# Reading the interface between a minibinder and ribosomal protein uL1

The starting design was a 63-residue minibinder that laid a strand and a helix against bacterial uL1, a protein of the large ribosomal subunit. All structures here were predicted, and each reported effect rests on a computed assessment of the interface, not on measurement.

Target sequence: MAGKTYNAQKEKVPTQALDTAVAIAWLKEHGRSSFAETVELHIHLGINIEKSEQFVRGTVTLPGGAAKQKRVAVFTSDEKQQAAATKAGATIVGGEELVKQVLAEGKLAADITVATPDMMPKIAPAARVLGPQGLMPNPKTGTVSDDPAGVVAELAAGKLSFKMDQLGNLHEAVGKTDWDADKIEANVRAVVDAVAKARPAAAKGEFIKSITLATTMGPGVRVSV

Starting binder: DEEYRIMEFYGDEEDFRELLAEAKRRGKPVRVRFMGVIFVVSEKEYEDFKELAEFWLREEAEQ

Computed backbone of the complex, before any changes:
Amino acid sequence: MAGKTYNAQKEKVPTQALDTAVAIAWLKEHGRSSFAETVELHIHLGINIEKSEQFVRGTVTLPGGAAKQKRVAVFTSDEKQQAAATKAGATIVGGEELVKQVLAEGKLAADITVATPDMMPKIAPAARVLGPQGLMPNPKTGTVSDDPAGVVAELAAGKLSFKMDQLGNLHEAVGKTDWDADKIEANVRAVVDAVAKARPAAAKGEFIKSITLATTMGPGVRVSV
Amino acid sequence: DEEYRIMEFYGDEEDFRELLAEAKRRGKPVRVRFMGVIFVVSEKEYEDFKELAEFWLREEAEQ
């Protein structure tokens, strides 16, 4: 059944790039109606993936809010900061004892980590565990901060860090099909604008080659911005 | 006061040598700005900080 339904949906997919609002409306009408699906934004970049000076990353706050709830782990030895991080919505909070637990268990059940700068040397021995999970805090992504509760609050408010993959593509959740279309559109525009502003000086030619919106289980729709 | 001085750190070999030398000379932690964040690094913490900085620099190079 999935193959038959998918093929029927694919045959109806517009062949031309659509305005963002029209694309969102199409996805909401032609998606699976039984359950809200995540709307994903895919951006293909015209950069040389072999050159580090053309690597694309950045941050953006999603005006329509976060599409996915993230489990946040906070590393700080300060009890006041631990309490504030928990209040801001952190899933796991701790200091050196949390580092020992990570080393002992060989994993950390979180989607993102935040740490104070003074905790980072203490976390360093756990890099062999956290690194492969993609959970090492990094100053470049804003996950190393003297105000970890503030970072947790920003993530809850929809702050998103984007980073292109090995093929020069970006993939970001920008909403769900049951959201107001205006919220999804605002998120899409914010991400596209932030990516455009992250254009490396060395990039030549067309920087953003294509933009596609898709639901997790459905076909993608080309978008013109 | 030297306590409030911030060493600009970019992670080359000279920066690592300077950080260790300064931490030893002062007998107190050195304030280091690396990747936009201020770290406070004592001589005792130097090796852990070095591993961390090299990890972040390696991630940048592997992208």
């Amino acid at each position: 059944m999935a193959g038959k339904t998918y093929n029927a949906q694919k045959e109806k997919v517009p062949t031309q790039a659509l305005d963002t609002a029209v694309a969102i409306a199409w996805l909401k009408e032609h998606g699976r109606s039984s359950f809200a699906e995540t709307v994903e934004l895919h951006i293909h970049l015209g950069i040389n993936i072999e050159k580090s000076e053309q690597f694309v990353r950045g941050t953006v706050t999603l005006p329509g809010g976060a599409a996915k709830q993230k489990r946040v782990a906070v590393f700080t030895s300060d009890e006041k900061q631990q309490a504030a991080a928990t209040k801001a919505g952190a899933t796991i909070v701790g200091g050196e004892e949390l580092v020992k637990q990570v080393l002992a268990e060989g994993k950390l059940a979180a989607d993102i980590t935040v740490a104070t700068p003074d905790m980072m040397p203490k976390i360093a021995p756990a890099a062999r565990v956290l690194g492969p999970q993609g959970l090492m805090p990094n100053p470049k992504t804003g996950t190393v901060s003297d105000d970890p509760a503030g970072v947790v609050a920003e993530l809850a408010a929809g702050k998103l860090s984007f980073k292109m993959d090995q093929l020069g593509n970006l993939h970001e959740a920008v909403g769900k099909t049951d959201w107001d279309a205006d919220k999804i559109e605002a998120n899409v525009r914010a991400v596209v604008d932030a990516v455009a502003k992250a254009r490396p000086a060395a990039a030549k030619g067309e920087f953003i080659k294509s933009i596609t919106l898709a639901t997790t289980m459905g076909p993608g729709v080309r978008v013109s911005v | 006061d030297e306590e409030y001085r911030i060493m600009e750190f970019y992670g080359d070999e000279e920066d690592f040598r300077e950080l260790l030398a300064e931490a030893k000379r002062r007998g107190k932690p050195v304030r280091v700005r690396f990747m936009g964040v201020i770290f406070v690094v004592s001589e005792k913490e130097y090796e852990d900080f070095k591993e961390l900085a090299e990890f972040w620099l390696r991630e940048e190079a592997e992208q």

On the binder's third strand, V37 rested against target P117 and P139, and F39 against P117, M120 and V144. Binder M35, in the preceding loop, met target P139 and K140. Along the binder's second helix, D48, L52 and F55 touched target P121, M120 and M136, respectively.

Further along that helix, W56 lay among target M120, P137, N138, P139 and V144 and hydrogen-bonded to the P137 backbone. Binder E59 formed a hydrogen bond with target N138, and binder Q63 made one with target R57 while touching the target's own F55. This design was the first reference, the running best on which substitutions were made and against which they were judged.

## The binder's strands and the helix tryptophan

The first design carried V41I on the third strand, where the valine had no consistent contact with the target. It ranked higher and became the reference. The isoleucine only grazed target P121, so its extra carbon may have filled a little space at the edge of the interface or steadied the binder's own packing.

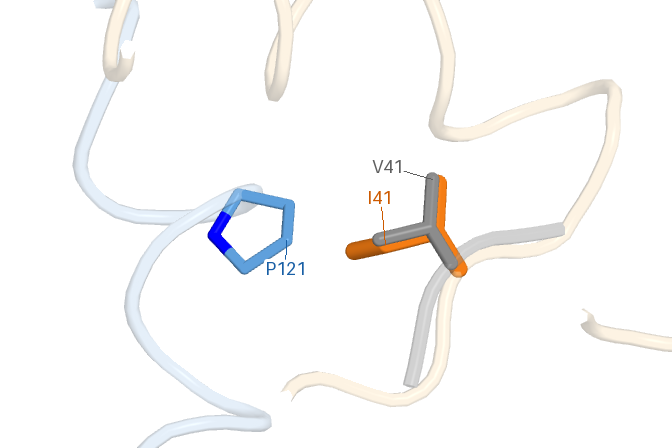
V41I beside target P121, with the old side chain in gray, the new one in orange and the target in blue. Here and below, any dashes link polar atoms that lie close in one sampled model; the text goes by what most predictions agree on, which may be fewer bonds.

On the binder's first strand, R5E reversed the charge of a residue that did not engage the target. The substitution was predicted to be harmless but brought no gain, and it was not kept. The glutamate also stayed clear of the target, which probably explains the indifference.

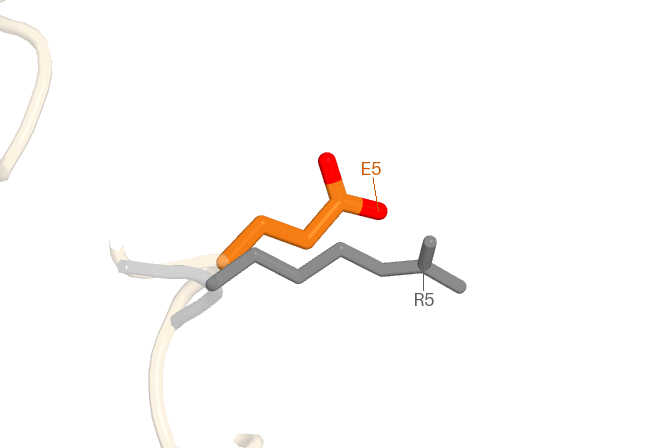
R5E, with no target residue near enough to be drawn.

The next design combined I41V with W56Y. Binder I41 had brushed target P121, while W56 had lain against M120, N138 and P139 and bonded to the P137 backbone. The modelled interface deteriorated sharply, and the pair was discarded. The binder could no longer be placed reliably. A smaller ring at 56 was a plausible cause, but this design could not separate that from the reversal at 41.

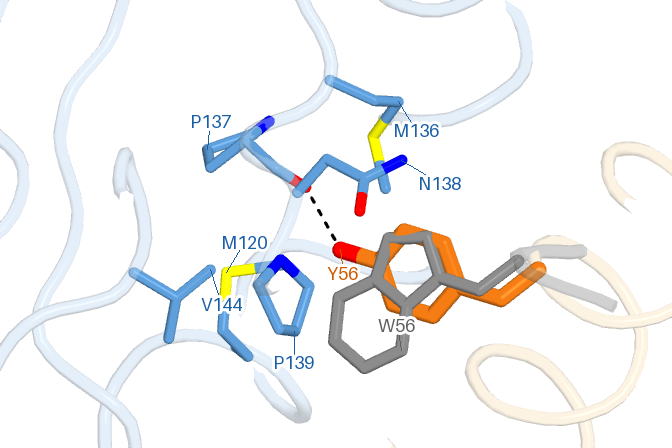
W56Y among target M120, M136, P137, N138, P139 and V144.

F39I exchanged the binder ring that met target P117, M120 and V144 for a branched aliphatic side chain. This design ranked far lower, so F39 stayed. No dependable binding arrangement emerged. Since isoleucine is also hydrophobic, the site probably depended on the reach and flat shape of phenylalanine.

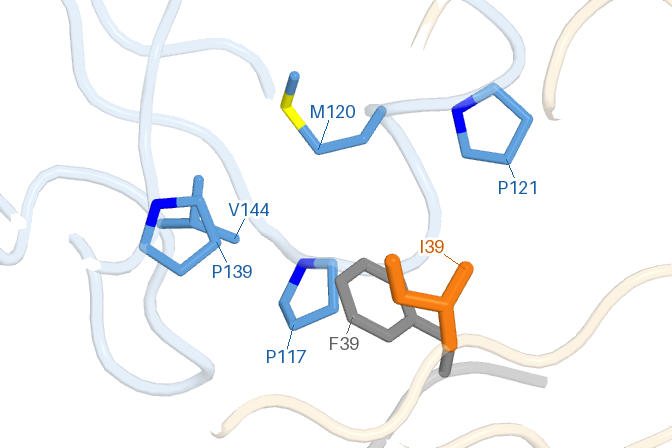
F39I with target P117, M120, P121, P139 and V144.

## Around target P121

I6E and D48N came together. Binder I6, on the first strand, had no lasting target contact, whereas D48 sat against target P121 and A124. The result was a better predicted binder, and both substitutions joined V41I in the reference.

E6 remained out of contact. N48 kept the aspartate's partners and added a hydrogen bond to the backbone of target P121, while binder Q63 lost its packing against target F55. An asparagine amide can donate a hydrogen bond to a backbone carbonyl, which a charged aspartate cannot. That is an attractive explanation, although a contribution from I6E could not be excluded.

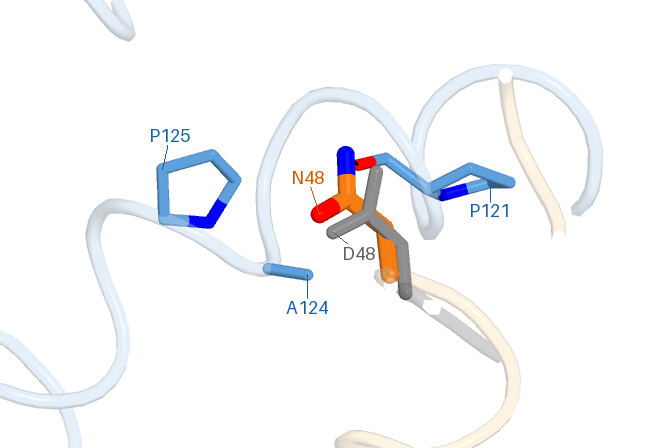
D48N next to target P121, A124 and P125.

N48G then removed the side chain that bonded to target P121 and leaned on P121 and A124. It was predicted to be harmful and was dropped. Glycine hardly reached either residue. Binder F39, E45 and L52 also parted from target V144, P121 and A124, respectively, although binder F55 gained A127 and W56 gained V144. Both the missing amide and glycine's tendency to loosen a helix may have mattered.

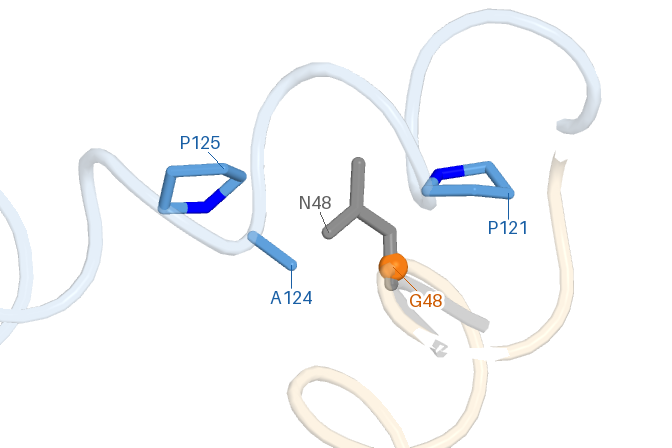
N48G next to target P121, A124 and P125.

Another design paired F39I with E45H. In the reference, binder F39 covered target P117, M120 and V144, and E45 touched P121 and formed a salt bridge with K122. The pair ranked much lower and was not retained. The binder's placement was uncertain, leaving no contacts to interpret. A mostly neutral histidine would be expected to weaken the salt bridge, but F39I alone had been very damaging earlier and might account for the whole effect.

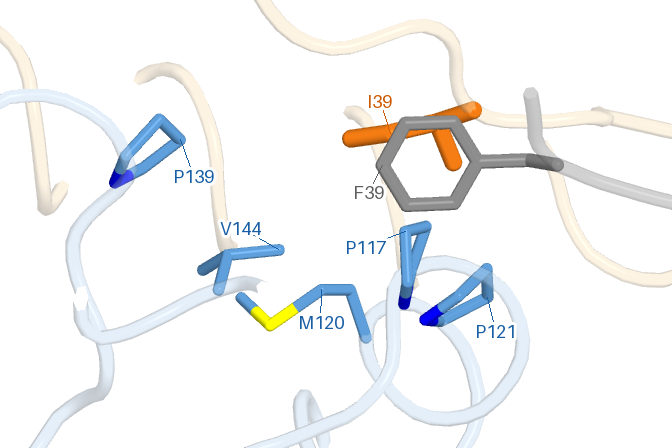
F39I, from the design also carrying E45H, with target P117, M120, P121, P139 and V144.

## Target M120 and the loop from M136 to N138

With W56F, the binder gave up the indole that contacted target M120, N138 and P139 and bonded to the P137 backbone. The modelled interface deteriorated, and tryptophan was kept. Phenylalanine still touched target M120 and the stretch from M136 to P139, but it had no hydrogen-bond donor. Elsewhere, binder E51 and F55 picked up contacts while F39, E45 and N48 lost some. Aromatic packing alone apparently could not replace a large ring that also bonded to the backbone.

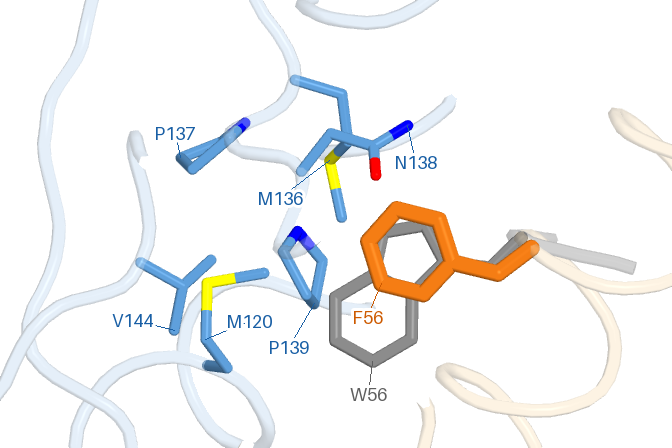
W56F among target M120, M136, P137, N138, P139 and V144.

M35Q and W56P changed both that tryptophan and the binder methionine lying on target P139 and K140. This was a far poorer predicted binder, and neither substitution went forward. It had no trustworthy position on the target. Proline lacks the indole and tends to disrupt helices, making it the likelier cause, though the share due to M35Q was unknown.

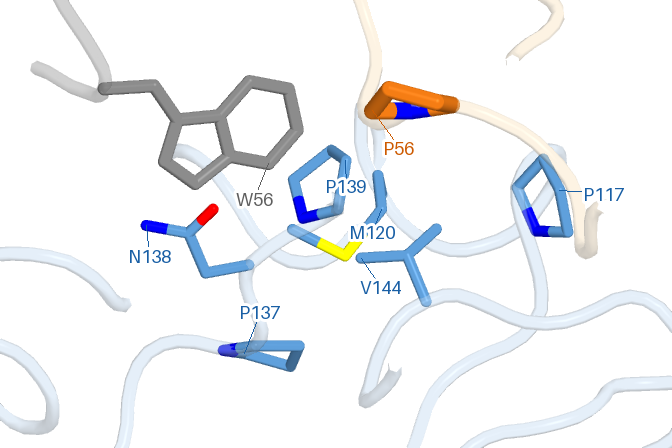
W56P laid onto the earlier design's pose, with target P117, M120, P137, N138, P139 and V144.

L52K put a charge where the binder's leucine had rested on target M120 and A124. The design fell far below the reference in rank and was set aside. No clear docking arrangement was found, plausibly because covering a lysine with these nonpolar residues would strip away its water without offering an opposite charge.

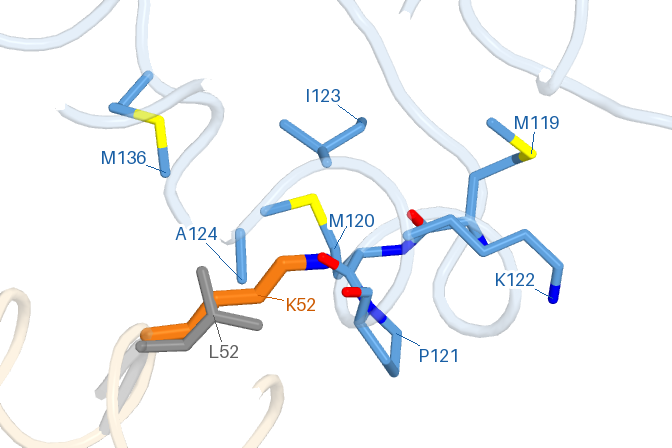
L52K laid onto the earlier design's pose, with target residues including M120, P121, A124 and M136.

F39V shortened the binder side chain that spanned target P117, M120 and V144. It was predicted to be very harmful, and the reference stood. As with isoleucine, the complex could not be modelled with confidence, supporting the idea that a short, branched side chain could not fill the ring's place.

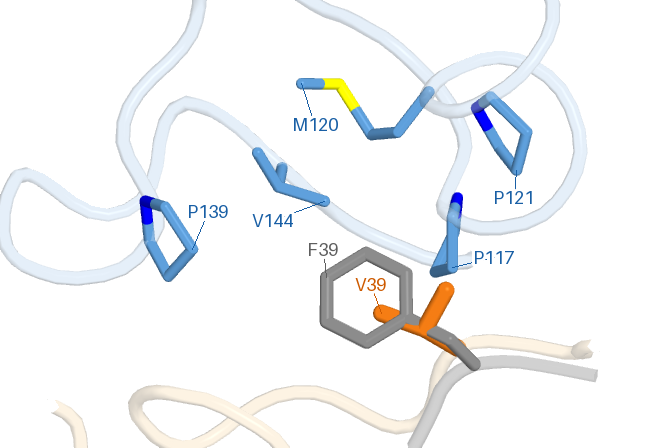
F39V with target P117, M120, P121, P139 and V144.

W56Y was next made alone, replacing the binder ring that met target M120, N138 and P139 and bonded to P137. The design ranked lower and was not adopted. Tyrosine preserved the backbone hydrogen bond and lay along target P137 to P139, but it did not reach M120. Binder E45 also lost its packing on target P121, as did N48 and L52 on A124.

Phenylalanine had thus kept M120 without the bond, and tyrosine the bond without M120. Tryptophan was probably favored because it supplied both.

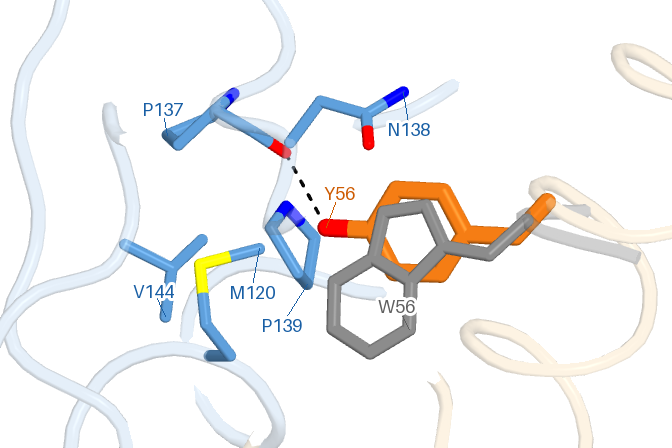
W56Y among target M120, P137, N138, P139 and V144.

## Along the third strand and second helix

F39W and N48Y enlarged two binder residues, one facing target P117, M120 and V144, the other touching A124 and bonded to P121. The modelled interface deteriorated greatly, so both were left behind. The prediction gave no reliable orientation for the binder. Crowding at either site, or loss of the asparagine's hydrogen bond, could have been responsible.

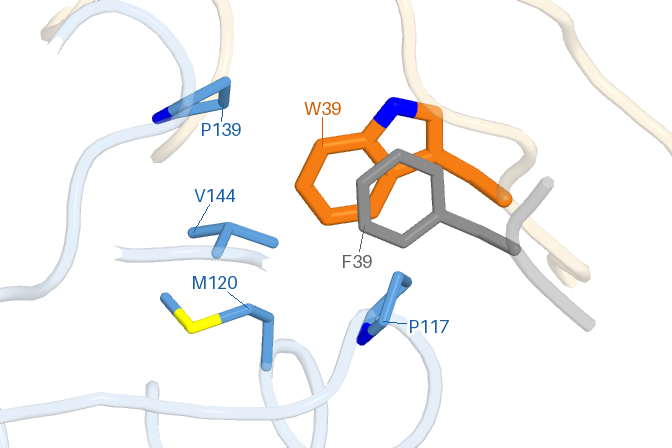
F39W with target P117, M120, P139 and V144.

I41W introduced a large ring where the binder's isoleucine had just skimmed target P121. It made a much poorer predicted binder, and I41 remained. The tryptophan found no regular partner on the target. Losing so light a contact hardly explains the size of the drop, but the bulk may have disturbed how the binder folded or sat.

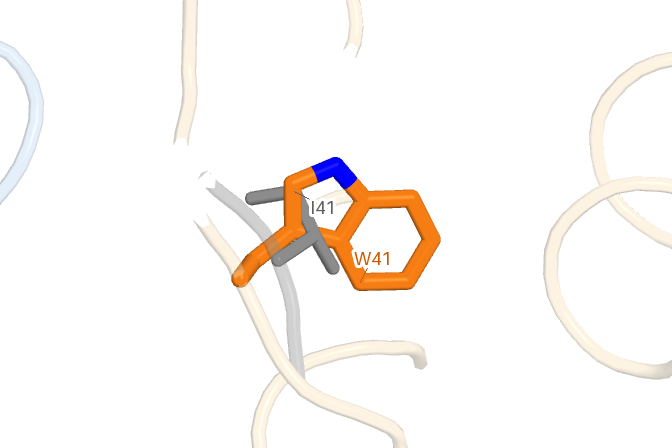
I41W, with the old binder laid onto the new pose and no target residue close enough to be drawn.

On the binder's helix, F55N replaced the ring lying against target M136 with a small amide. This was predicted to be harmful and was not carried forward. N55 still touched M136, but the binder shifted. Its V37 left target P139, F39 traded P117 and V144 for P121, and L52 reached M136. The phenylalanine may therefore have helped to keep the whole binding face aligned.

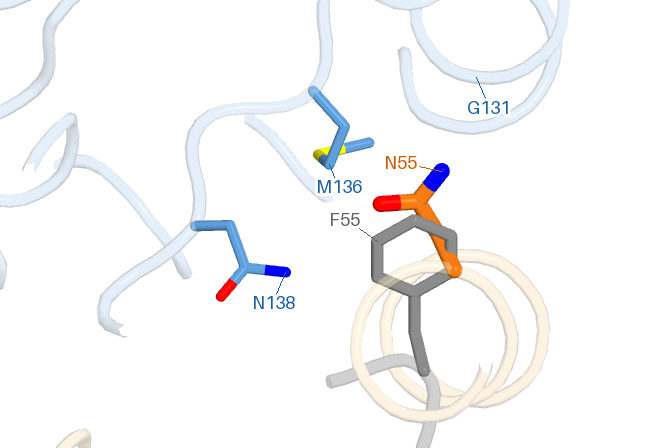
Binder F55N near target G131, M136 and N138.

M35Q appeared again, now with L52F. Binder M35 had contacted target P139 and K140, and L52 had contacted M120 and A124. The design ranked far lower, leaving the reference unchanged. Its binding geometry was unresolved. A ring at 52 may have been too bulky, but M35Q was never tested alone, so neither substitution could be singled out.

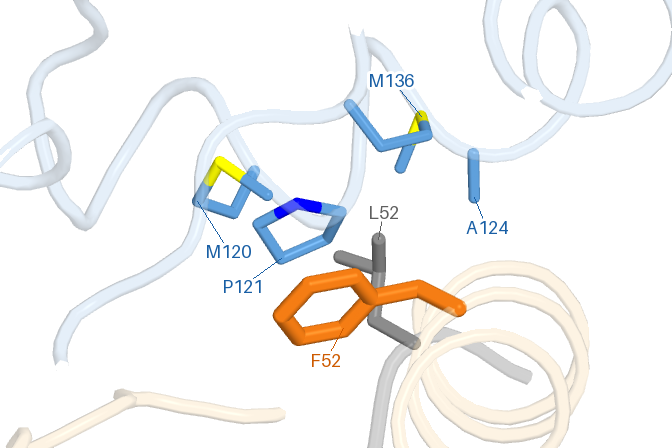
L52F facing target M120, P121, A124 and M136.

L52V trimmed the same binder leucine over target M120 and A124. The modelled interface improved, and the substitution was kept. Valine held both contacts, and binder W56 regained packing against target P137 and V144. A compact nonpolar side chain probably let the helix settle so that the tryptophan, one turn away, fitted more closely.

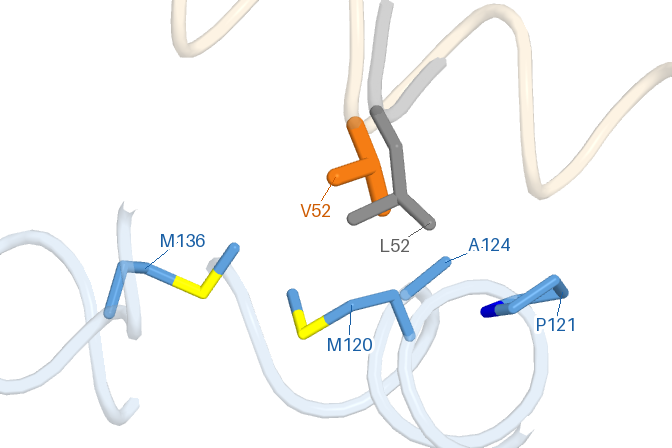
L52V facing target M120, P121, A124 and M136.

## The interface as a whole

The best design overall carried I6E, V41I, D48N and L52V. It ranked far higher than the starting design, and its interface was predicted with confidence.

Final binder: DEEYREMEFYGDEEDFRELLAEAKRRGKPVRVRFMGVIFVISEKEYENFKEVAEFWLREEAEQ

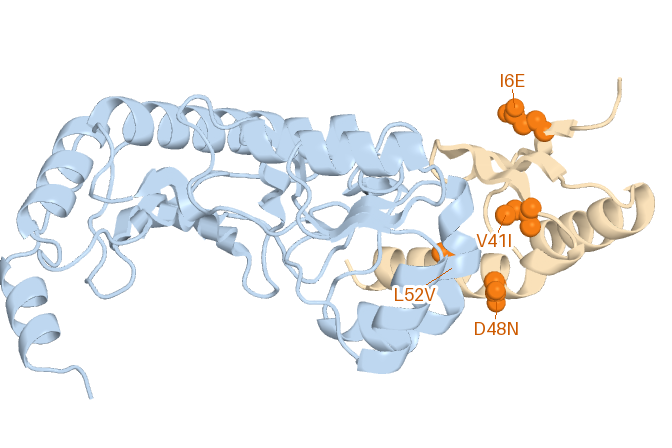
The final complex, with the target in pale blue, the binder in pale orange and side chains that differ from the start as orange spheres.

On this face of uL1, the predictions favored a closely fitted nonpolar surface over target P117, M120, P139 and V144, supported by hydrogen bonds to the target's backbone. Binder F39 and W56 were central. No design with a replacement at either position matched its reference, and among the rings tried at 56, only tryptophan both reached target M120 and bonded to P137.

Around them, the predictions favored a small hydrophobic valine at binder position 52, a phenylalanine at 55 against target G131 and M136, and a moderately sized isoleucine at 41. Asparagine at 48 offered a donor to the backbone of target P121, although its gain over aspartate was seen only alongside I6E. Binder M35 and V37 completed the nonpolar surface, E45 and E60 formed salt bridges with target K122 and R57, and E59 bonded to N138, but their individual contributions were not isolated.

The predictions argued against short, branched side chains at binder position 39, smaller rings at 56, lysine at 52, glycine at 48, a small polar residue at 55 and a bulky ring at 41. Every design that introduced a larger aromatic side chain ranked far lower, suggesting that fit mattered more here than added hydrophobic bulk.